# A VHH paratope on the helices and edge strand of a UspA-domain protein

The target is a UspA domain-containing protein from Burkholderiaceae, and the binder is a nanobody (VHH). Both chains are numbered sequentially from their first residue, so binder positions do not follow an antibody numbering scheme.

Target sequence: MPDHYNLLVYYDGSPESRSALLRVSRLAYALSATVHVLSLVDLGWAIGSSLGNLSDVACLQIEGAVKQTLQEALDHLSESGTVARGYVAAGSVVDNMARYAGLLNADLLVLGHRNPRGMARWWGQPSNHAELVKRAAGRAVITVPLD

Starting binder sequence: DVQLVESGGGLVQAGGSLRLSCAASGFTSDNYWEYWGRQAPGKGREWVSGINNERGNTAYASSVKGRFTISRDNAKNTLYLQMNNLKPEDTALYYCVKELLREENGIYWGIDREYWGQGTQVTVSS

Co-folded model of the target and the binder:
């Protein structure tokens, strides 16, 4: 058994994911944990564009933006003395968090949460936390609300 | 010079089993993750199962967990998917994927380079 914890956190630079990252930094220190930071790209329109001349440029710009977002998180964790690695994938938050949780043998999964507003709140849309818990395979899921 | 060849598909009755294989050649890097995907007629691609080649950790889609087992034989450079208790909804073209994880400044890129096989058809009759 490893003698340290693995934390997996989703980060997209949003206020809620920044709040989650601050909490992860404190948890990782307390647990002497390795932090795995997952960021996502939407390659759907970029893949559709890759059949044209501008698609390679669009892909590079998307990758560059995600790299900067992820590097921000890694820099923050490094300043806190935390061992961290970043990962870039495509697809949905819940799907990738569940996949990476298994592939990295994560102990804790961390998400930020922003309460839905307006009509979306009225319809009761399922949160990423609720969907991820169904797929966490016994791992703890921590949701850090933005307030 | 990079090639992934799937085999082991076929027609099987519900409740039956199949073992898929994916033979890889032309790869010179050890830094990759492998997974199986599938695509049913008229539907999008679905991630089925993956394996982290560095540590051997595995992950499964909820629809197949407990029925499918991913494994690999490093000596043969071959990825396997053991599929048990097959259901008609498992009918699909199954393909293997190698996802090259390029490391830059502490960042691992799972989307930088993917290699896909042509697939092997699995058909489950009721």

Every structure here is modelled, and every effect on binding is a computational call that rests on how a structure prediction model scores the interface; nothing is measured.

The modelled site has three parts. One target helix presents E63, K67, L70 and L74; a second segment presents R99, Y100, G102, L103 and L104; between them runs a strand, R85 to A90. In the starting design, CDR1 and CDR2 of the binder cover the second segment, with framework residue W47 against R99. CDR3 lies along the strand, where G106, Y108 and G110 form backbone-to-backbone hydrogen bonds with G86 and V88, and it reaches the first helix through E104, I107 and W109.

## CDR1 and CDR2 over the 99–104 segment

The first round combines W33V + N52M. In CDR1, W33 lies against target residues Y87, Y100, L103 and L104. In CDR2, the N52 side chain hydrogen-bonds to the backbone of L103. For the W33V + N52M variant, the predicted binding affinity declines sharply, and the starting design remains the running best. The model no longer places the binder with confidence, so no new contacts can be read. A likely reason is that valine is too small to replace the broad indole ring, though the pair does not separate this from the loss of the asparagine amide.

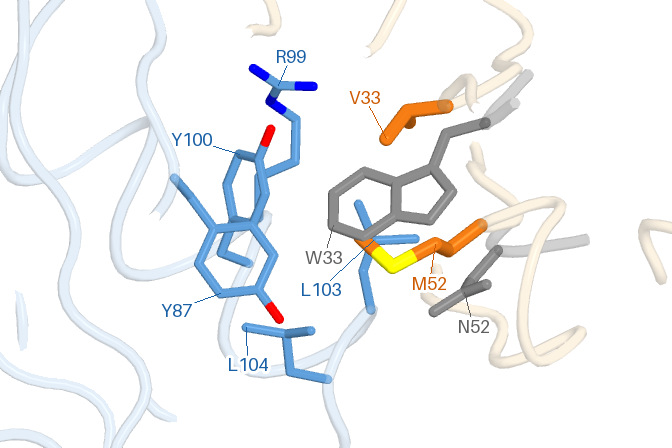
Close-up of W33V + N52M, with the old side chains in gray, the new ones in orange and target residues Y87, R99, Y100, L103 and L104 in blue. Here and below, any dashes link polar atoms that lie close in one sampled model; only those that persist from model to model count as bonds in the text.

The second round makes one mutation, G50R, in CDR2. G50 has no side chain and only grazes L103 of the target. The G50R variant has been scored against the running best, and its predicted binding was judged far worse; the running best is unchanged. The binder again lacks a trustworthy placement. Arginine is long and charged, and probably does not fit where glycine sits so close to the target.

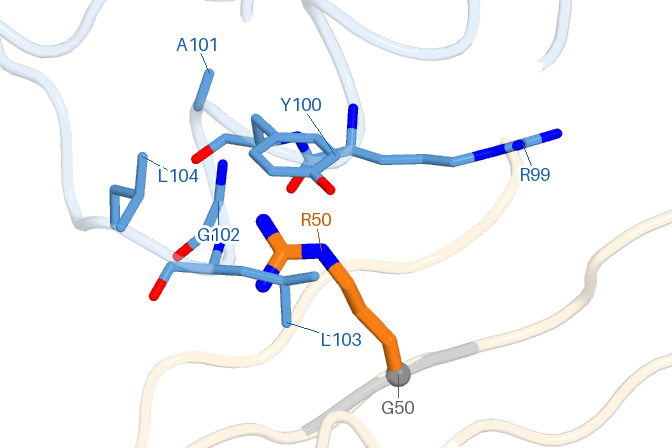
Close-up of G50R, with the variant laid onto the earlier design's pose near target residues R99, Y100, A101, G102, L103 and L104.

The third round pairs N57S + A59L, also in CDR2. The N57 side chain hydrogen-bonds to the backbone of L103 and rests against that residue, while A59 touches R99, G102 and L103. By the model's reckoning, the N57S + A59L variant is a much weaker binder than the running best, which stands. No reliable pose emerges here either. Leucine may be too bulky for the space alanine occupies, but the shorter serine could equally be at fault.

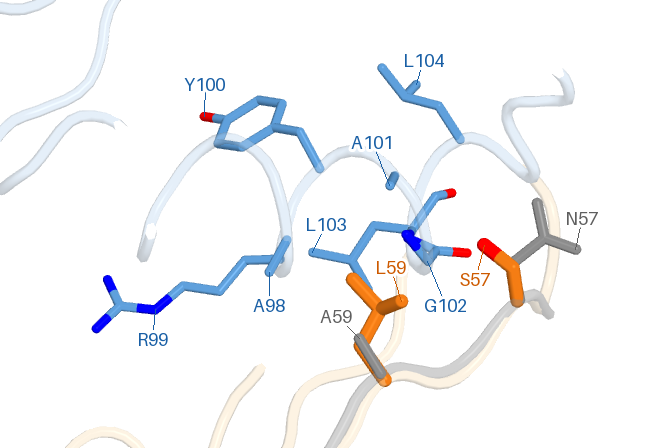
Close-up of N57S + A59L, with the variant laid onto the earlier design's pose near target residues A98, R99, Y100, A101, G102, L103 and L104.

## The CDR3 segment along the strand

The next round moves to CDR3 with Y108V + I111A. Y108 lies against R85 and Y87 of the target and pairs with G86 and V88 through its backbone; I111 contacts V41, V88, A89 and A90. For the Y108V + I111A variant, the predicted binding affinity holds steady, and the running best is kept. V108 retains all the contacts of the tyrosine, A111 loses those of the isoleucine, and E54 of the binder gains a salt bridge with target R85. The new charge pair may offset the lost hydrophobic contact.

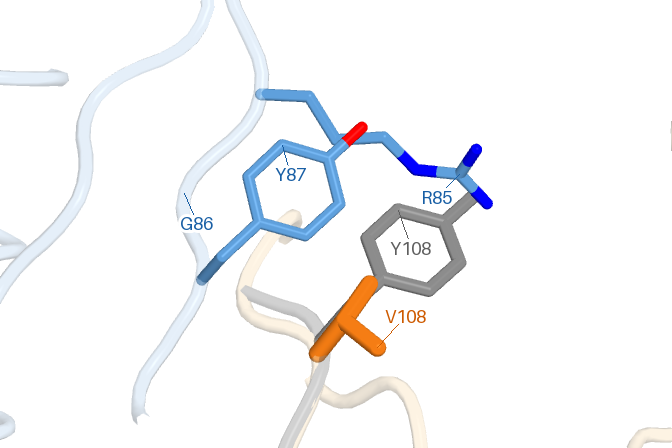
Close-up of Y108V, with target residues R85, G86 and Y87.

I111 is then mutated alone, to aspartate: I111D. The residue replaced is the same isoleucine, in contact with V41, V88, A89 and A90. The I111D variant has been scored against the running best, and its predicted binding was judged better, so I111D is carried forward. The contacts do not explain the gain. D111 holds no steady contact with the target, and the model also loses the E104–K67 salt bridge, the contact of W109 with E63 and the backbone pairing of G110 with V88.

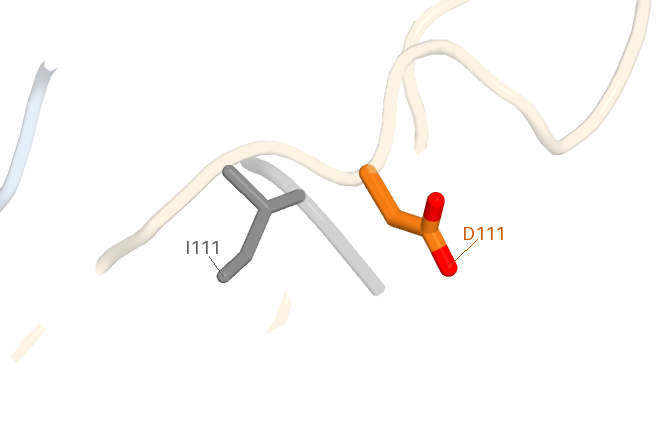
Close-up of I111D, with the old binder laid onto the new pose and no target residue close enough to be drawn.

The following round combines N105G + G110L. N105 sits at the margin of the interface, near Q71 and L74 of the target; G110, beside the new aspartate, has no steady contact in the running best. By the model's reckoning, the N105G + G110L variant is a stronger binder than the running best, and both mutations are carried forward. L110 now lies against Y87, A89 and Y100 and pairs with V88 through its backbone. W109 regains E63, and the D111 side chain hydrogen-bonds to the backbone of A90, while I107 loses Q71. The leucine probably helps by adding hydrophobic contact, although N105G is not tested separately.

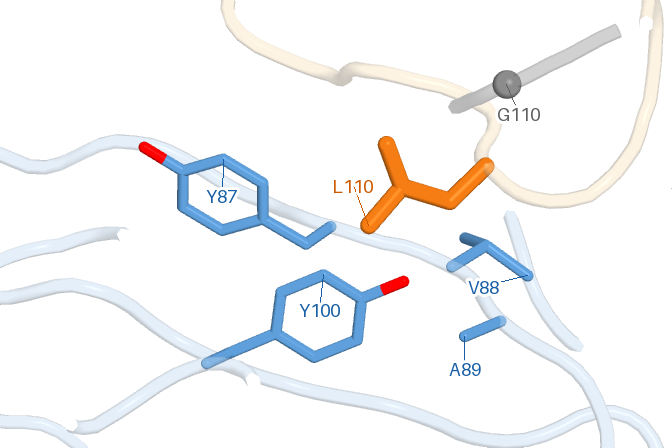
Close-up of G110L, with target residues Y87, V88, A89 and Y100.

## CDR2 and the strand together

One round joins the two regions with G50Y + Y108F. G50 still only grazes L103, and Y108 contacts Y87 while its backbone pairs with G86 and V88. For the G50Y + Y108F variant, the predicted binding affinity declines sharply, and the running best is retained. The model gives no placement it trusts. Y108F removes only a hydroxyl group, so the bulk added at position 50 is the likelier cause, in line with G50R, but the pair leaves this unproven.

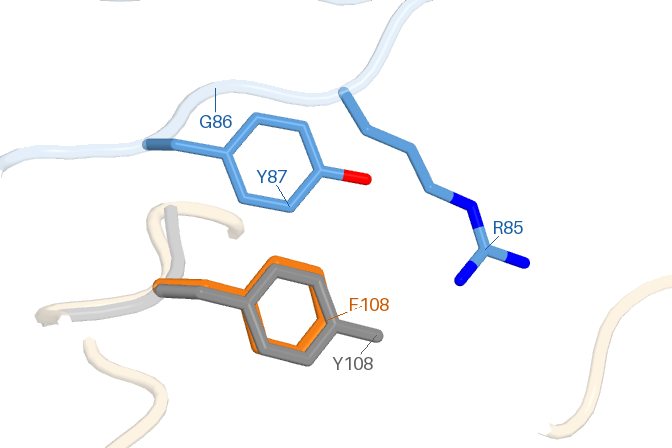
Close-up of Y108F, with target residues R85, G86 and Y87.

## CDR3 against the first helix

The next round is L100D + W109F. L100 makes no steady contact with the target, whereas W109 lies over E63, K67 and V88. The L100D + W109F variant has been scored against the running best; its predicted binding was judged better, and both mutations join the running best. F109 keeps all three contacts of the tryptophan, D100 makes none, and I107 gains G86. A smaller aromatic ring evidently suffices in the modelled pose, but so small a change in contacts does not account for the improvement.

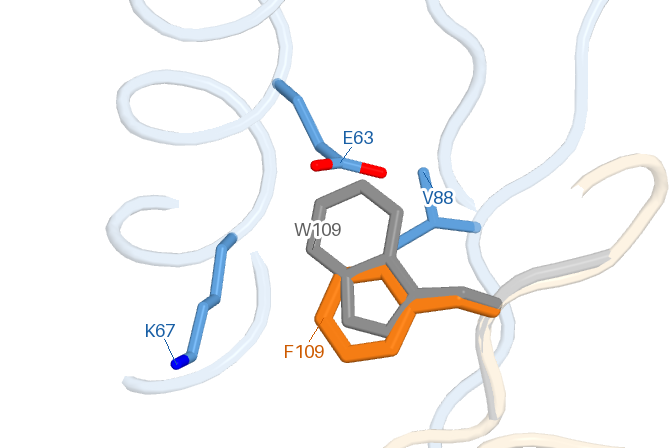
Close-up of W109F, with target residues E63, K67 and V88.

Position 109 changes again in F109L + D111P. F109 contacts E63, K67 and V88, and the D111 side chain hydrogen-bonds to the backbone of A90. By the model's reckoning, the F109L + D111P variant is about as good a binder as the running best, which is kept. L109 retains E63 and K67 but not V88, and P111 has no steady contact. L110 exchanges its contacts with Y87 and Y100 and its backbone pairing with V88 for contact with V88 and a backbone hydrogen bond to E63. These gains and losses may roughly cancel.

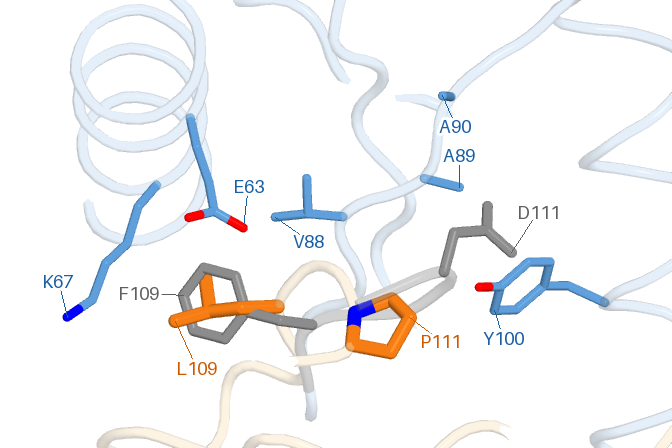
Close-up of F109L + D111P, with target residues E63, K67, V88, A89, A90 and Y100.

## CDR1 and the rim of CDR2

W33F + R55M returns to the first two loops. W33 contacts Y100, L103 and L104 of the target, and R55 sits loosely near D3. For the W33F + R55M variant, the predicted binding affinity declines sharply, and the running best holds. F33 keeps Y100 and L103 but loses L104; M55 lies loosely near N6, L104 and N105; I107 loses G86. The smaller ring probably covers less of the hydrophobic patch, though the share due to R55M is unknown.

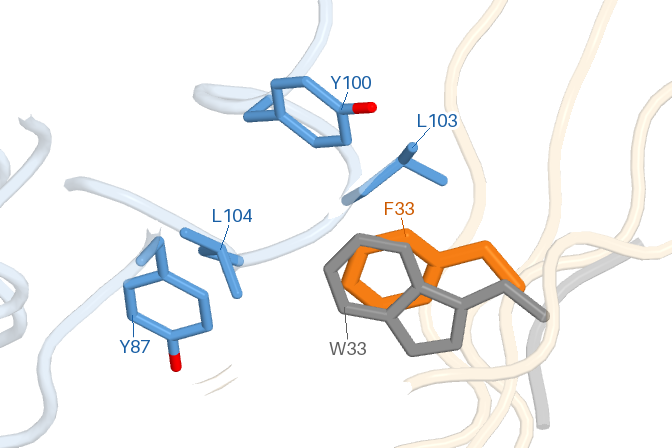
Close-up of W33F, with target residues Y87, Y100, L103 and L104.

## The strand pairing and its flanks

The next round is G106D + L110P. G106 pairs with G86 through its backbone; L110 contacts Y87, A89 and Y100 and pairs with V88. The G106D + L110P variant has been scored against the running best, and its predicted binding was judged worse, so neither mutation is kept. D106 preserves its pairing, but P110 touches only V88, and the hydrogen bond from D111 to A90 disappears. Proline, smaller and more rigid than leucine, is probably a poor substitute here.

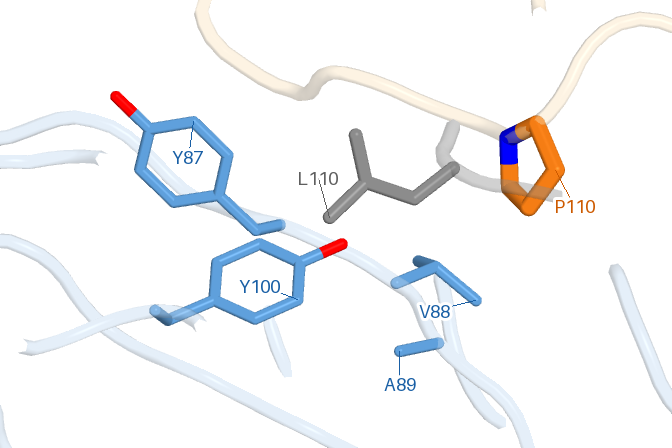
Close-up of L110P, with target residues Y87, V88, A89 and Y100.

G106D is then made alone, at the same glycine paired with G86. By the model's reckoning, the G106D variant is about as good a binder as the running best, which is retained. The backbone pairing survives, as it should if it depends little on the side chain. The comparison assigns most of the previous loss to L110P.

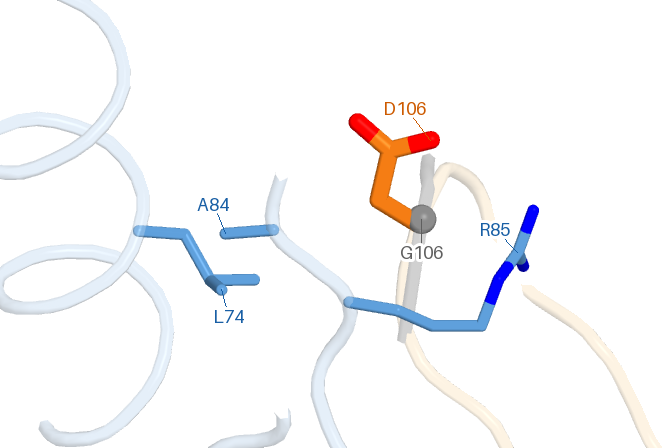
Close-up of G106D, with target residues L74, A84 and R85.

## CDR2 and CDR3 in combination

A59V + L110I mutates both loops. A59 contacts R99, G102 and L103; L110 contacts Y87, A89 and Y100 and pairs with V88. For the A59V + L110I variant, the predicted binding affinity declines sharply, and the running best stays. I110 reproduces every contact of the leucine. V59 loses R99, N57 loses its hydrogen bond to L103, and Y35 gains contact with L103. The extra bulk at position 59 probably disturbs CDR2, although L110I is not cleared.

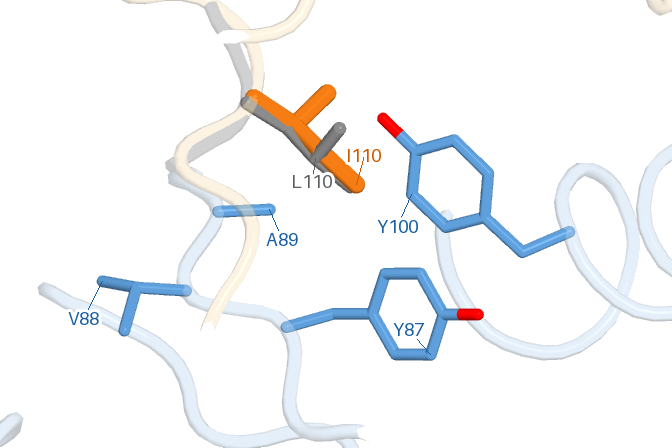
Close-up of L110I, with target residues Y87, V88, A89 and Y100.

N57T + F109L follows. N57 hydrogen-bonds to the backbone of L103 and rests against it; F109 contacts E63, K67 and V88. The N57T + F109L variant has been scored against the running best, and its predicted binding was judged far worse; the running best is unchanged. T57 hydrogen-bonds to the backbone of G102 and L103 but now lies against N105, and L109 loses E63. Since F109L costs little alongside D111P, N57T is the likelier source of the loss, perhaps because threonine has a different shape from asparagine.

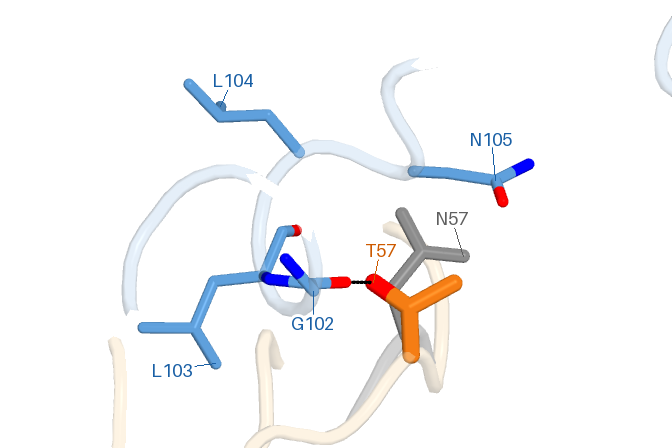
Close-up of N57T, with target residues G102, L103, L104 and N105.

## The charge pair at E63

The last round is R102Y, at a CDR3 arginine that forms a salt bridge with E63 of the target. By the model's reckoning, the R102Y variant is about as good a binder as the running best, which is kept. Y102 makes no steady contact, so the salt bridge probably contributes little to the predicted affinity.

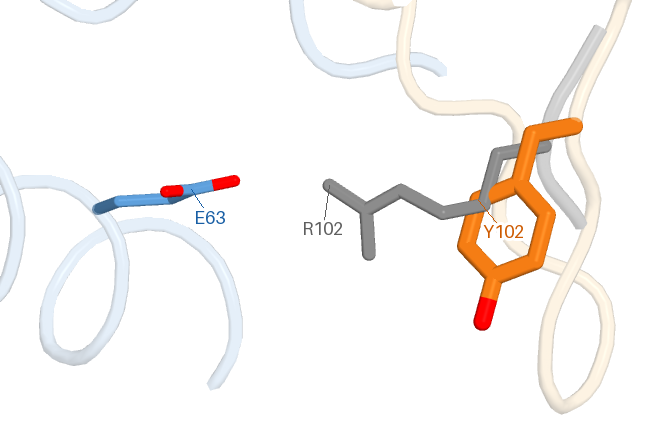
Close-up of R102Y, with target residue E63.

The overall best design therefore carries L100D, N105G, W109F, G110L and I111D, and is predicted to bind far more strongly than the starting design.

Final binder sequence: DVQLVESGGGLVQAGGSLRLSCAASGFTSDNYWEYWGRQAPGKGREWVSGINNERGNTAYASSVKGRFTISRDNAKNTLYLQMNNLKPEDTALYYCVKEDLREEGGIYFLDDREYWGQGTQVTVSS

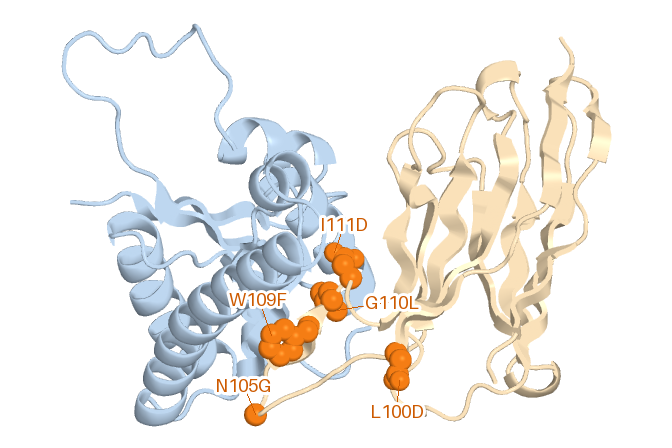
The whole final complex, with the target in pale blue, the binder in pale orange and the side chains that differ from the start as orange spheres.

## What this target wants from a binder

The predictions favor a binder that covers the 99–104 segment with CDR1 and CDR2 and lines the 85–90 strand with CDR3. Position 33 appears to need the full width of tryptophan against Y100, L103 and L104, since both smaller replacements fail, though always with a partner mutation. Asparagines at 52 and 57 suit the backbone of L103; every substitute tried there accompanies a large loss, again in pairs. Position 50 should stay glycine, as G50R shows alone, and position 59 is best left as alanine.

In CDR3, the backbone pairing with G86 and V88 matters more than the side chain at 106, where aspartate is tolerated. Position 108 accepts valine in the one pair that keeps a confident pose. Leucine suits position 110, facing Y87, A89 and Y100; proline is best avoided, and isoleucine remains unresolved. An aromatic residue is the safest choice at 109, because leucine gives mixed results. Aspartate is favored over isoleucine at 111, for reasons the contacts leave open. The salt bridge from position 102 to E63 looks dispensable, and the separate contributions of L100D and N105G remain unknown.